Target, a nucleotidyltransferase domain-containing protein from an unclassified Butyrivibrio: MCKVVDVTIRNRNVRVADIKRKYLDNIVASAEECKYIDKVVLFGSSIEDRCTEESDIDIAVFGNQSKGKVLTSKQFMKFADELAEFDDFLQSYDILYFKTGKEDNSAIMAEINKGEVLYVRE

Starting binder, a nanobody (VHH): EVQLVESGGGLVQPGGSLTLSCAASGFTVSRYLMAWYRQAPGKKRELVAAIDPGGEIDYMDSVKGRFTISRDNAKNSVYLQMNSLRAEDTAVYYCARVEELSFFPSSWGQGTLVTVSS

Backbone model:
Amino acid sequence: MCKVVDVTIRNRNVRVADIKRKYLDNIVASAEECKYIDKVVLFGSSIEDRCTEESDIDIAVFGNQSKGKVLTSKQFMKFADELAEFDDFLQSYDILYFKTGKEDNSAIMAEINKGEVLYVRE
Amino acid sequence: EVQLVESGGGLVQPGGSLTLSCAASGFTVSRYLMAWYRQAPGKKRELVAAIDPGGEIDYMDSVKGRFTISRDNAKNSVYLQMNSLRAEDTAVYYCARVEELSFFPSSWGQGTLVTVSS
């Protein structure tokens, strides 16, 4: 069991498991530098007291380009590398991509909609 | 059972060409984003080319104009035509099925070695 705490990231109040709070600034900073990312949402165990040190950090990434374009881009590869490198590859991430504005009624989107918004591109 | 089997690798001189094949079973390739990745010794595995269910194609910059990904739905197969090969293209090439909701492939083949050397 871990504590869920409130933290402020870039003027957003975000609920996060205390053991994962150290990753949030890096996620937001890395997302700001990647033009394909319009929005990042933290969800899953990282916002719940069931979170453990071994839990993946689940994030949903929203953008305006196709998945294939994003996957082959150097900017998105840099984003993913910066997340992994922050803690010397000790923290794993599960990154999901959604095209902004595309309708999605899946169960996973319902989970994401209950998540914490970390970043929105202005 | 999902299986991906790569073939077509080999030794080729710089400037040469090879065609890689990926035969899939246990699923329909046209329903997934299919990708070729490669991994050179001591390097990270990198995405080379992708084709989505709608036929939209994307390439990494260093291979654009030289490599062509294609799909044959009747054979349930994906191909990578590699032209104008360079030494830096030397790697083990992997066919992968990328899940719609994730950036990480759920299934990989065992790979086929491409060596570009004079």

The site spans a helical stretch of the target, including K67, L71 and F76, and a strand that includes I95 through F98. The binder's CDR3 reaches both, while CDR1, CDR2 and the framework meet the helical side. Residues are numbered sequentially along each chain, not by an antibody scheme. Every structure and effect described here is computed, not measured.

Q: What does L101->I do to predicted affinity for the target?

A: It reduces it. In CDR3, binder L101 rests against target F98, and with isoleucine there the binder can no longer be placed reliably. Branching next to the backbone may suit this part of the loop poorly. The starting sequence remains the working design.

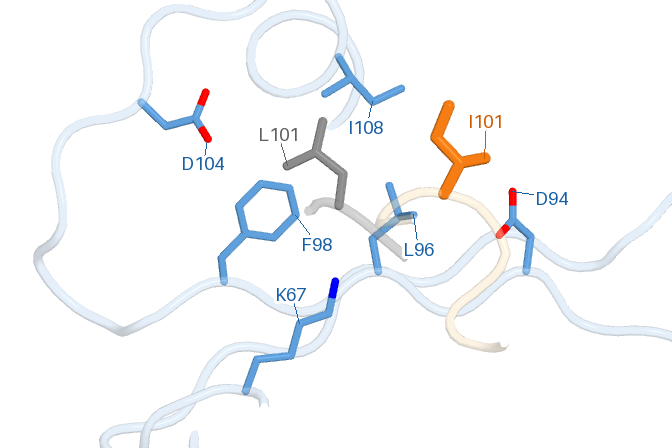
L101->I laid onto the earlier design's pose, with the old side chain gray, the new one orange, and target residues including L96 and F98 blue. Here and below, any dashes link polar atoms that lie close in one sampled model; some don't hold up in repeat predictions, and the text doesn't count them.

Q: Up, down, or flat: predicted binding after D58->H?

A: Down. Binder D58, in CDR2, lies against target G68 and K69 and hydrogen-bonds to the K69 backbone. The histidine variant yields no dependable complex and is dropped. A larger, mostly neutral ring is plausibly a poor substitute for a compact carboxylate here.

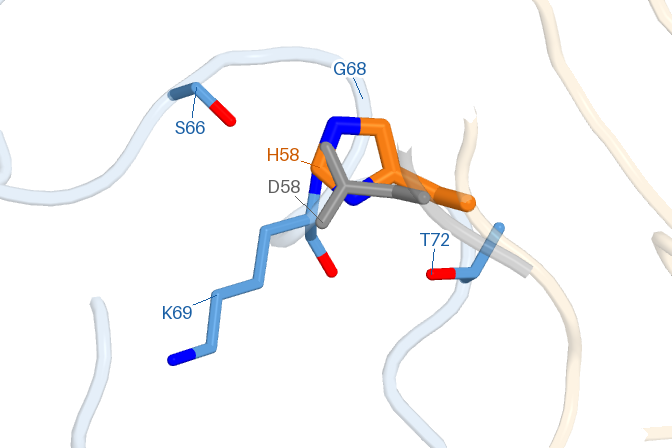
D58->H with target S66, G68, K69 and T72.

Q: Is L33->E predicted to be deleterious to binding?

A: Yes, deleterious. Binder L33, in CDR1, touches target K67, and the glutamate variant's placement is uncertain. An acid beside a lysine may look attractive, but much of lysine is hydrocarbon, and a nonpolar neighbor probably suits it better here. Leucine stays.

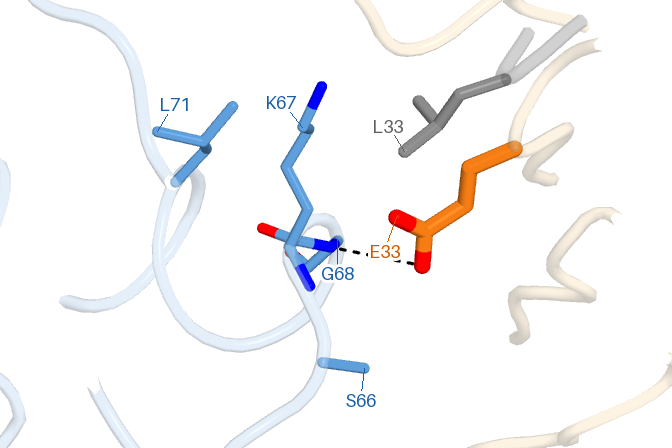
L33->E with target S66, K67, G68 and L71.

Q: How does E99->W affect predicted affinity?

A: It lowers it. Binder E99, in CDR3, makes a backbone hydrogen bond with target K67. Tryptophan leaves no trustworthy arrangement to inspect, so added bulk and lost negative charge are both possible causes. The working design keeps E99.

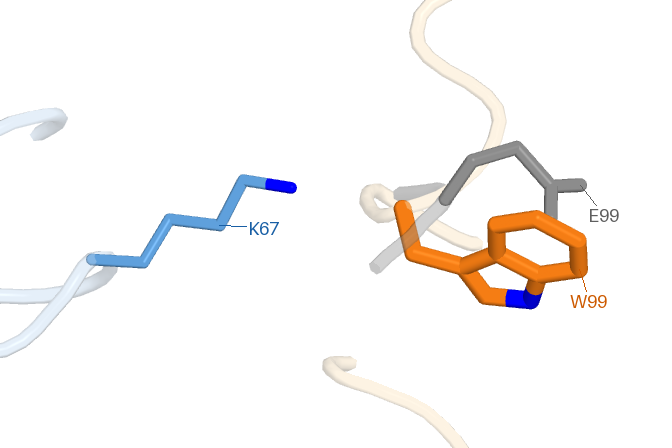
E99->W laid onto the earlier design's pose, with target K67.

Q: Does modelled binding go up, go down, or stay flat after A50->L?

A: It goes down. Binder A50, in CDR2, only grazes target G68, and with leucine the complex becomes uncertain. A light contact need not mean an empty pocket, and there may be room for little more than a methyl group. Alanine is retained.

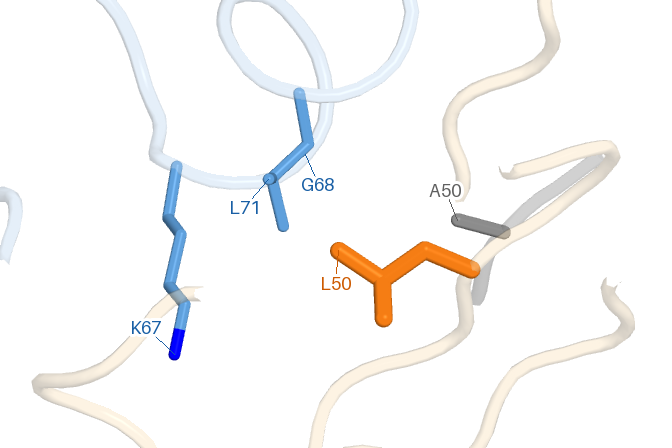
A50->L with target K67, G68 and L71.

Q: Is E99->I expected to harm binding?

A: Yes, it is. Binder E99 has its backbone hydrogen bond with target K67, whereas the isoleucine variant has no convincing placement and is set aside. Since this smaller side chain fares poorly too, losing glutamate looks a likelier explanation than tryptophan's size alone.

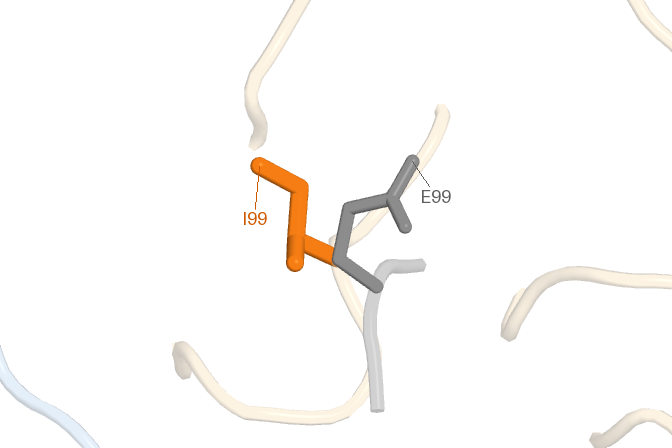
E99->I, with no target residue close enough to draw.

Q: What happens to predicted affinity with D58->S?

A: It falls. The serine variant cannot be positioned with confidence, so the fate of binder D58's contacts with target G68 and K69 is unknown. Taken with histidine, this suggests that polarity alone is insufficient and that aspartate's charge or shape matters. D58 stays.

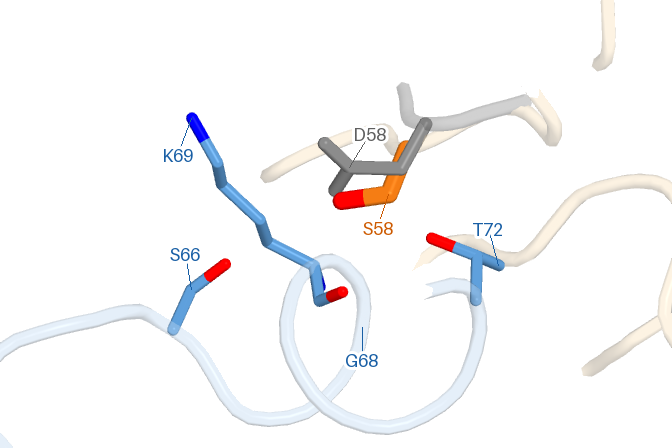
D58->S with target S66, G68, K69 and T72.

Q: Up, down, or flat: computed binding after L101->Y?

A: Up. Where binder L101 touches only target F98, tyrosine also reaches target L96, D104, S106 and I108. It hydrogen-bonds to target D104, and its backbone pairs with that of target Y97. The ring probably covers the nonpolar surface while the hydroxyl serves its polar rim. Y101 enters the working design.

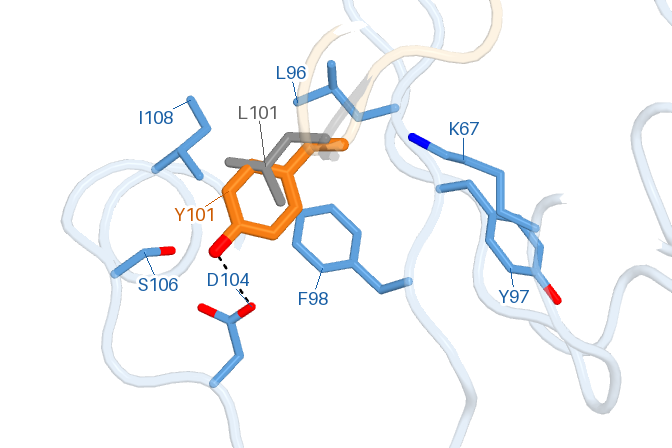
L101->Y with target residues including L96, Y97, F98, D104 and I108.

Q: Is F103->M deleterious to predicted binding?

A: No; it is strongly advantageous. At this CDR3 position, both residues nestle among target K67, V70, L71, F76, I95 and Y97 and pair backbones with target I95. The unchanged contacts do not explain the gain, though flexible methionine may fit between helix and strand better than a rigid ring. M103 is carried forward.

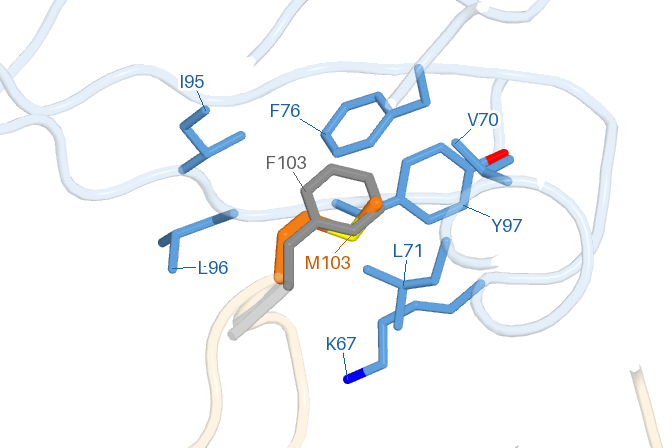
F103->M with target residues including V70, L71, F76, I95 and Y97.

Q: What does Y101->E do to modelled affinity?

A: It reduces it. Glutamate keeps the contacts with target L96 and F98 and the backbone bond to target Y97. It loses target S106 and I108, however, and trades the hydrogen bond to target D104 for a close approach of negative charges. Repulsion and reduced coverage probably outweigh the disappearance of another like-charge pair, binder K64 and target K69. Y101 stays.

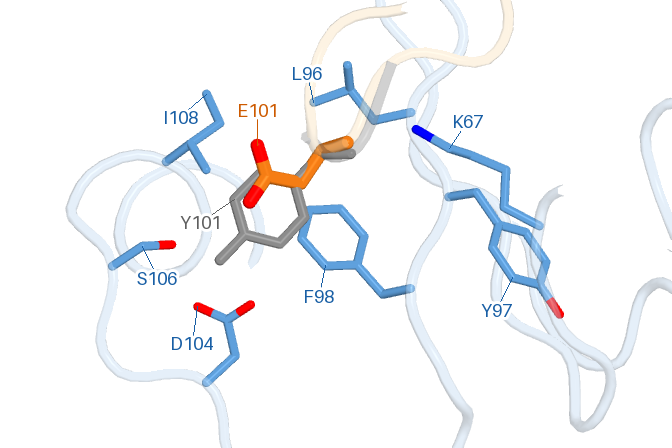
Y101->E with target residues including L96, F98, D104, S106 and I108.

Q: Is predicted binding up, down, or flat after Y59->N?

A: Flat. Binder position 59, in CDR2, merely brushes target T72 with either side chain, so the aromatic ring seems to add little to the interface. The working design is unchanged.

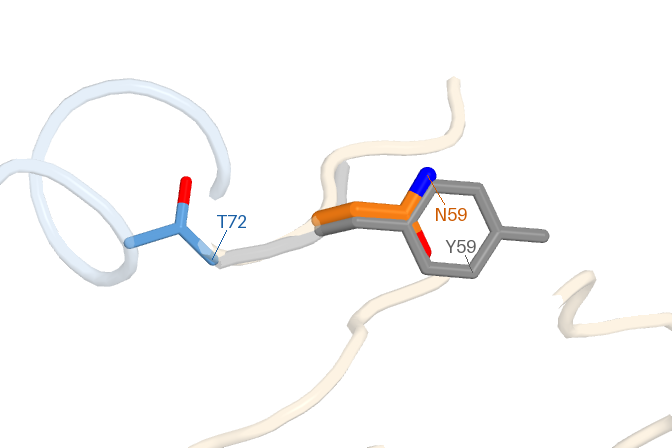
Y59->N with target T72.

Q: Does L33->F hurt computed binding?

A: No, it is about neutral. In the working design, binder L33 touches target K67 and L71. Phenylalanine keeps both and adds target G68, without evident benefit. Set beside the glutamate result, this suggests that nonpolar character matters more than exact size. Leucine is kept.

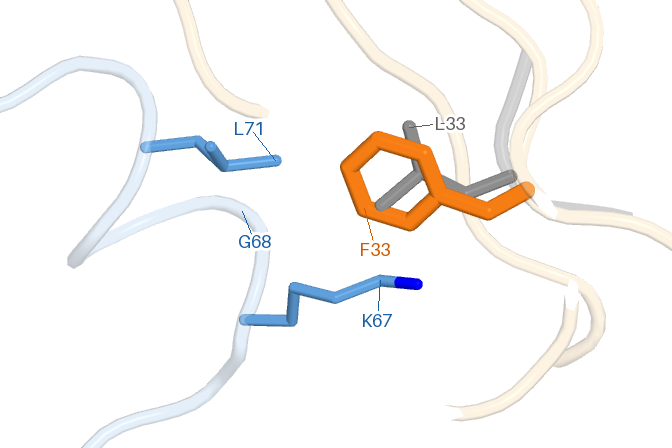
L33->F with target K67, G68 and L71.

Q: How does Y59->F affect predicted affinity?

A: It leaves it about where it is. Phenylalanine makes the same glancing contact with target T72 as binder Y59. The hydroxyl appears to matter no more than the ring does, as might be expected at the edge of an interface. The working design keeps tyrosine.

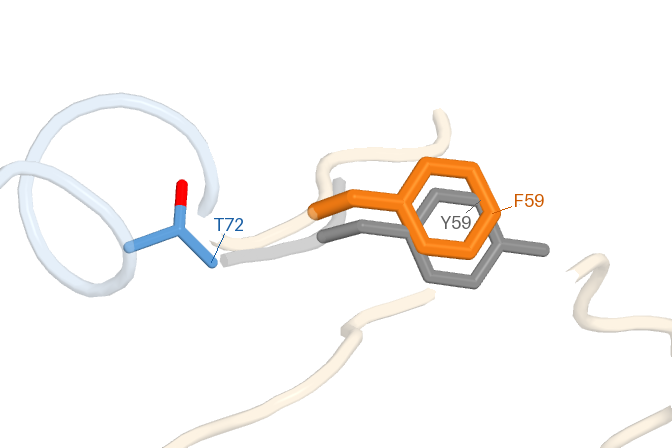
Y59->F with target T72.

Q: Up, down, or flat: expected binding after S102->W?

A: Flat. This CDR3 position keeps its backbone hydrogen bond with target K67, and tryptophan adds contact with target L96. Nearby, binder F104 comes against target F76. Why the extra packing brings no gain is unclear, and the substitution is not adopted.

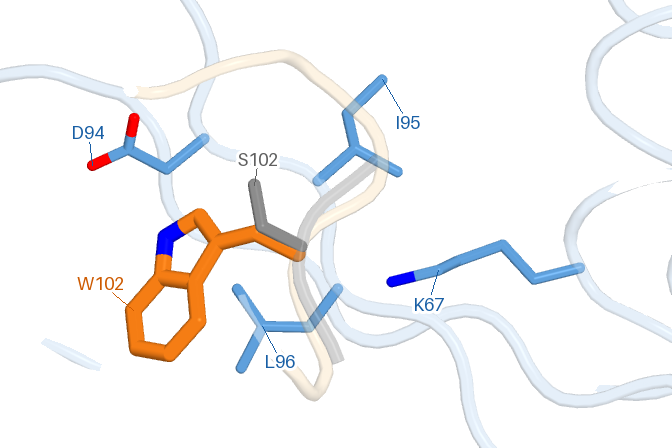
S102->W with target K67, D94, I95 and L96.

Q: Is E99->Y deleterious to modelled binding?

A: Yes, deleterious. The backbone hydrogen bond with target K67 survives, so the contacts do not account for the loss. Tryptophan, isoleucine and tyrosine all remove a negative charge, and that charge may be useful near the target's lysines or support the shape of CDR3. Binder E99 remains.

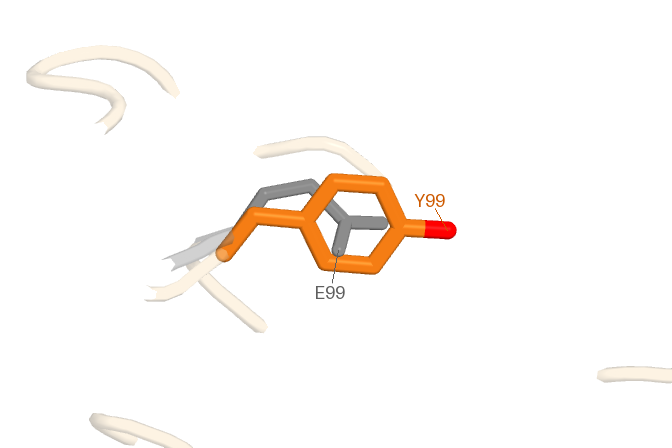
E99->Y, with no target residue near enough to be shown.

Q: What does V98->F do to predicted affinity?

A: It raises it by a wide margin. Binder V98, in CDR3, only skims target K67, whereas phenylalanine settles against target L71. The longer side chain appears to extend the nonpolar cluster that binder L33, L47 and M103 form around that leucine. The substitution joins the working design.

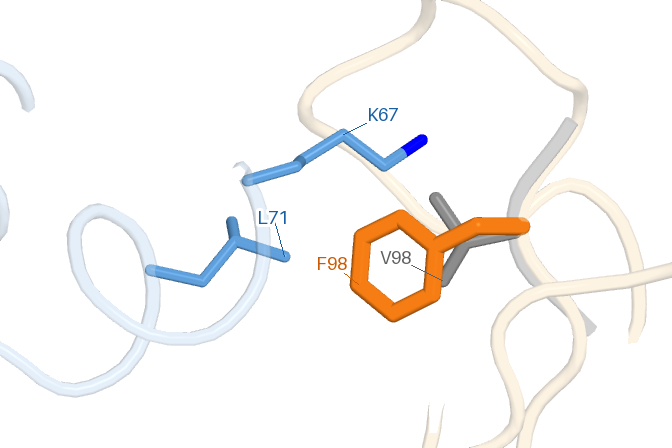
V98->F with target K67 and L71.

Q: Is predicted binding up, down, or flat after M103->L?

A: Sharply down. Leucine retains most of methionine's neighbors and the backbone pairing with target I95, but loses target V70. Binder L47 and D58 also lose contact with target T72, and binder E100 loses its backbone hydrogen bond with target K67. The shorter, branched side chain may seat differently and shift the wider interface. Together with the phenylalanine comparison, this points to a pocket that prefers a flexible, unbranched chain. M103 stays.

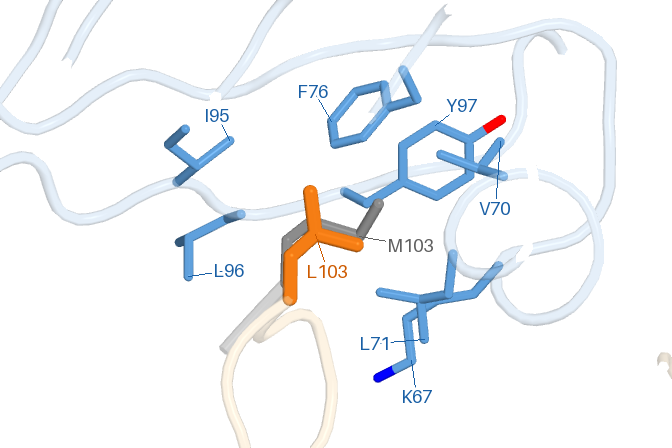
M103->L with target residues including K67, V70, L71, F76 and I95.

Q: Is R31->E expected to harm binding?

A: No, it is about neutral. At this CDR1 position, neither arginine nor glutamate makes lasting contact with the target, which is probably why even a reversal of charge matters little. The working design keeps R31.

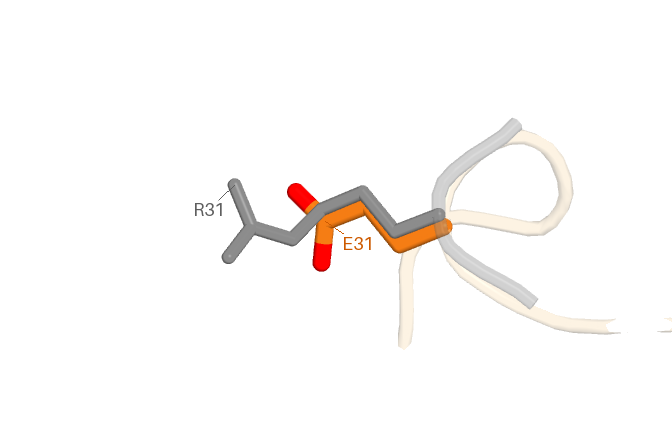
R31->E, with no target residue close enough to draw.

After these steps, the best design carries V98->F/L101->Y/F103->M, all in CDR3. Its interface is modelled with confidence, and it is predicted to bind far better than the starting nanobody.

Final binder: EVQLVESGGGLVQPGGSLTLSCAASGFTVSRYLMAWYRQAPGKKRELVAAIDPGGEIDYMDSVKGRFTISRDNAKNSVYLQMNSLRAEDTAVYYCARFEEYSMFPSSWGQGTLVTVSS

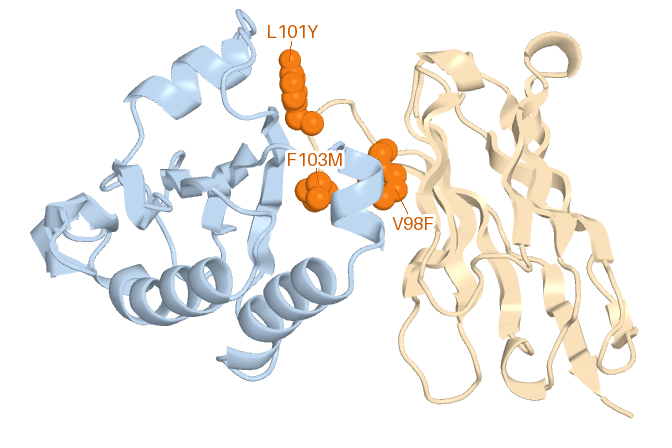
The whole final complex, with the target pale blue, the binder pale orange, and the side chains of V98->F/L101->Y/F103->M as orange spheres.

For this target, the predictions favor a CDR3 that bridges helix and strand. Its backbone pairs with target I95 and Y97, and binder positions 99, 100 and 102 make backbone hydrogen bonds with target K67. Three binder side chains stand out: a flexible methionine at 103 for the pocket lined by target V70, L71, F76 and I95; a phenylalanine at 98 that reaches target L71; and a tyrosine at 101 that covers target L96, F98 and I108 while hydrogen-bonding to target D104.

Around that core, the predictions favor keeping the binder's aspartate at 58 and glutamate at 99, a nonpolar residue at 33 and a small one at 50. Binder K44 forms a salt bridge with target D81, binder L47 lies against target L71 and T72, and binder E56 hydrogen-bonds to target S66, though no step tests these three. Binder positions 31, 59 and 102 accept the substitutions tried with little predicted change. The computed results argue against an acid at binder 33 or 101, isoleucine at 101, added bulk at 50, giving up the acids at 58 and 99, and treating leucine or phenylalanine as equivalent to methionine at 103.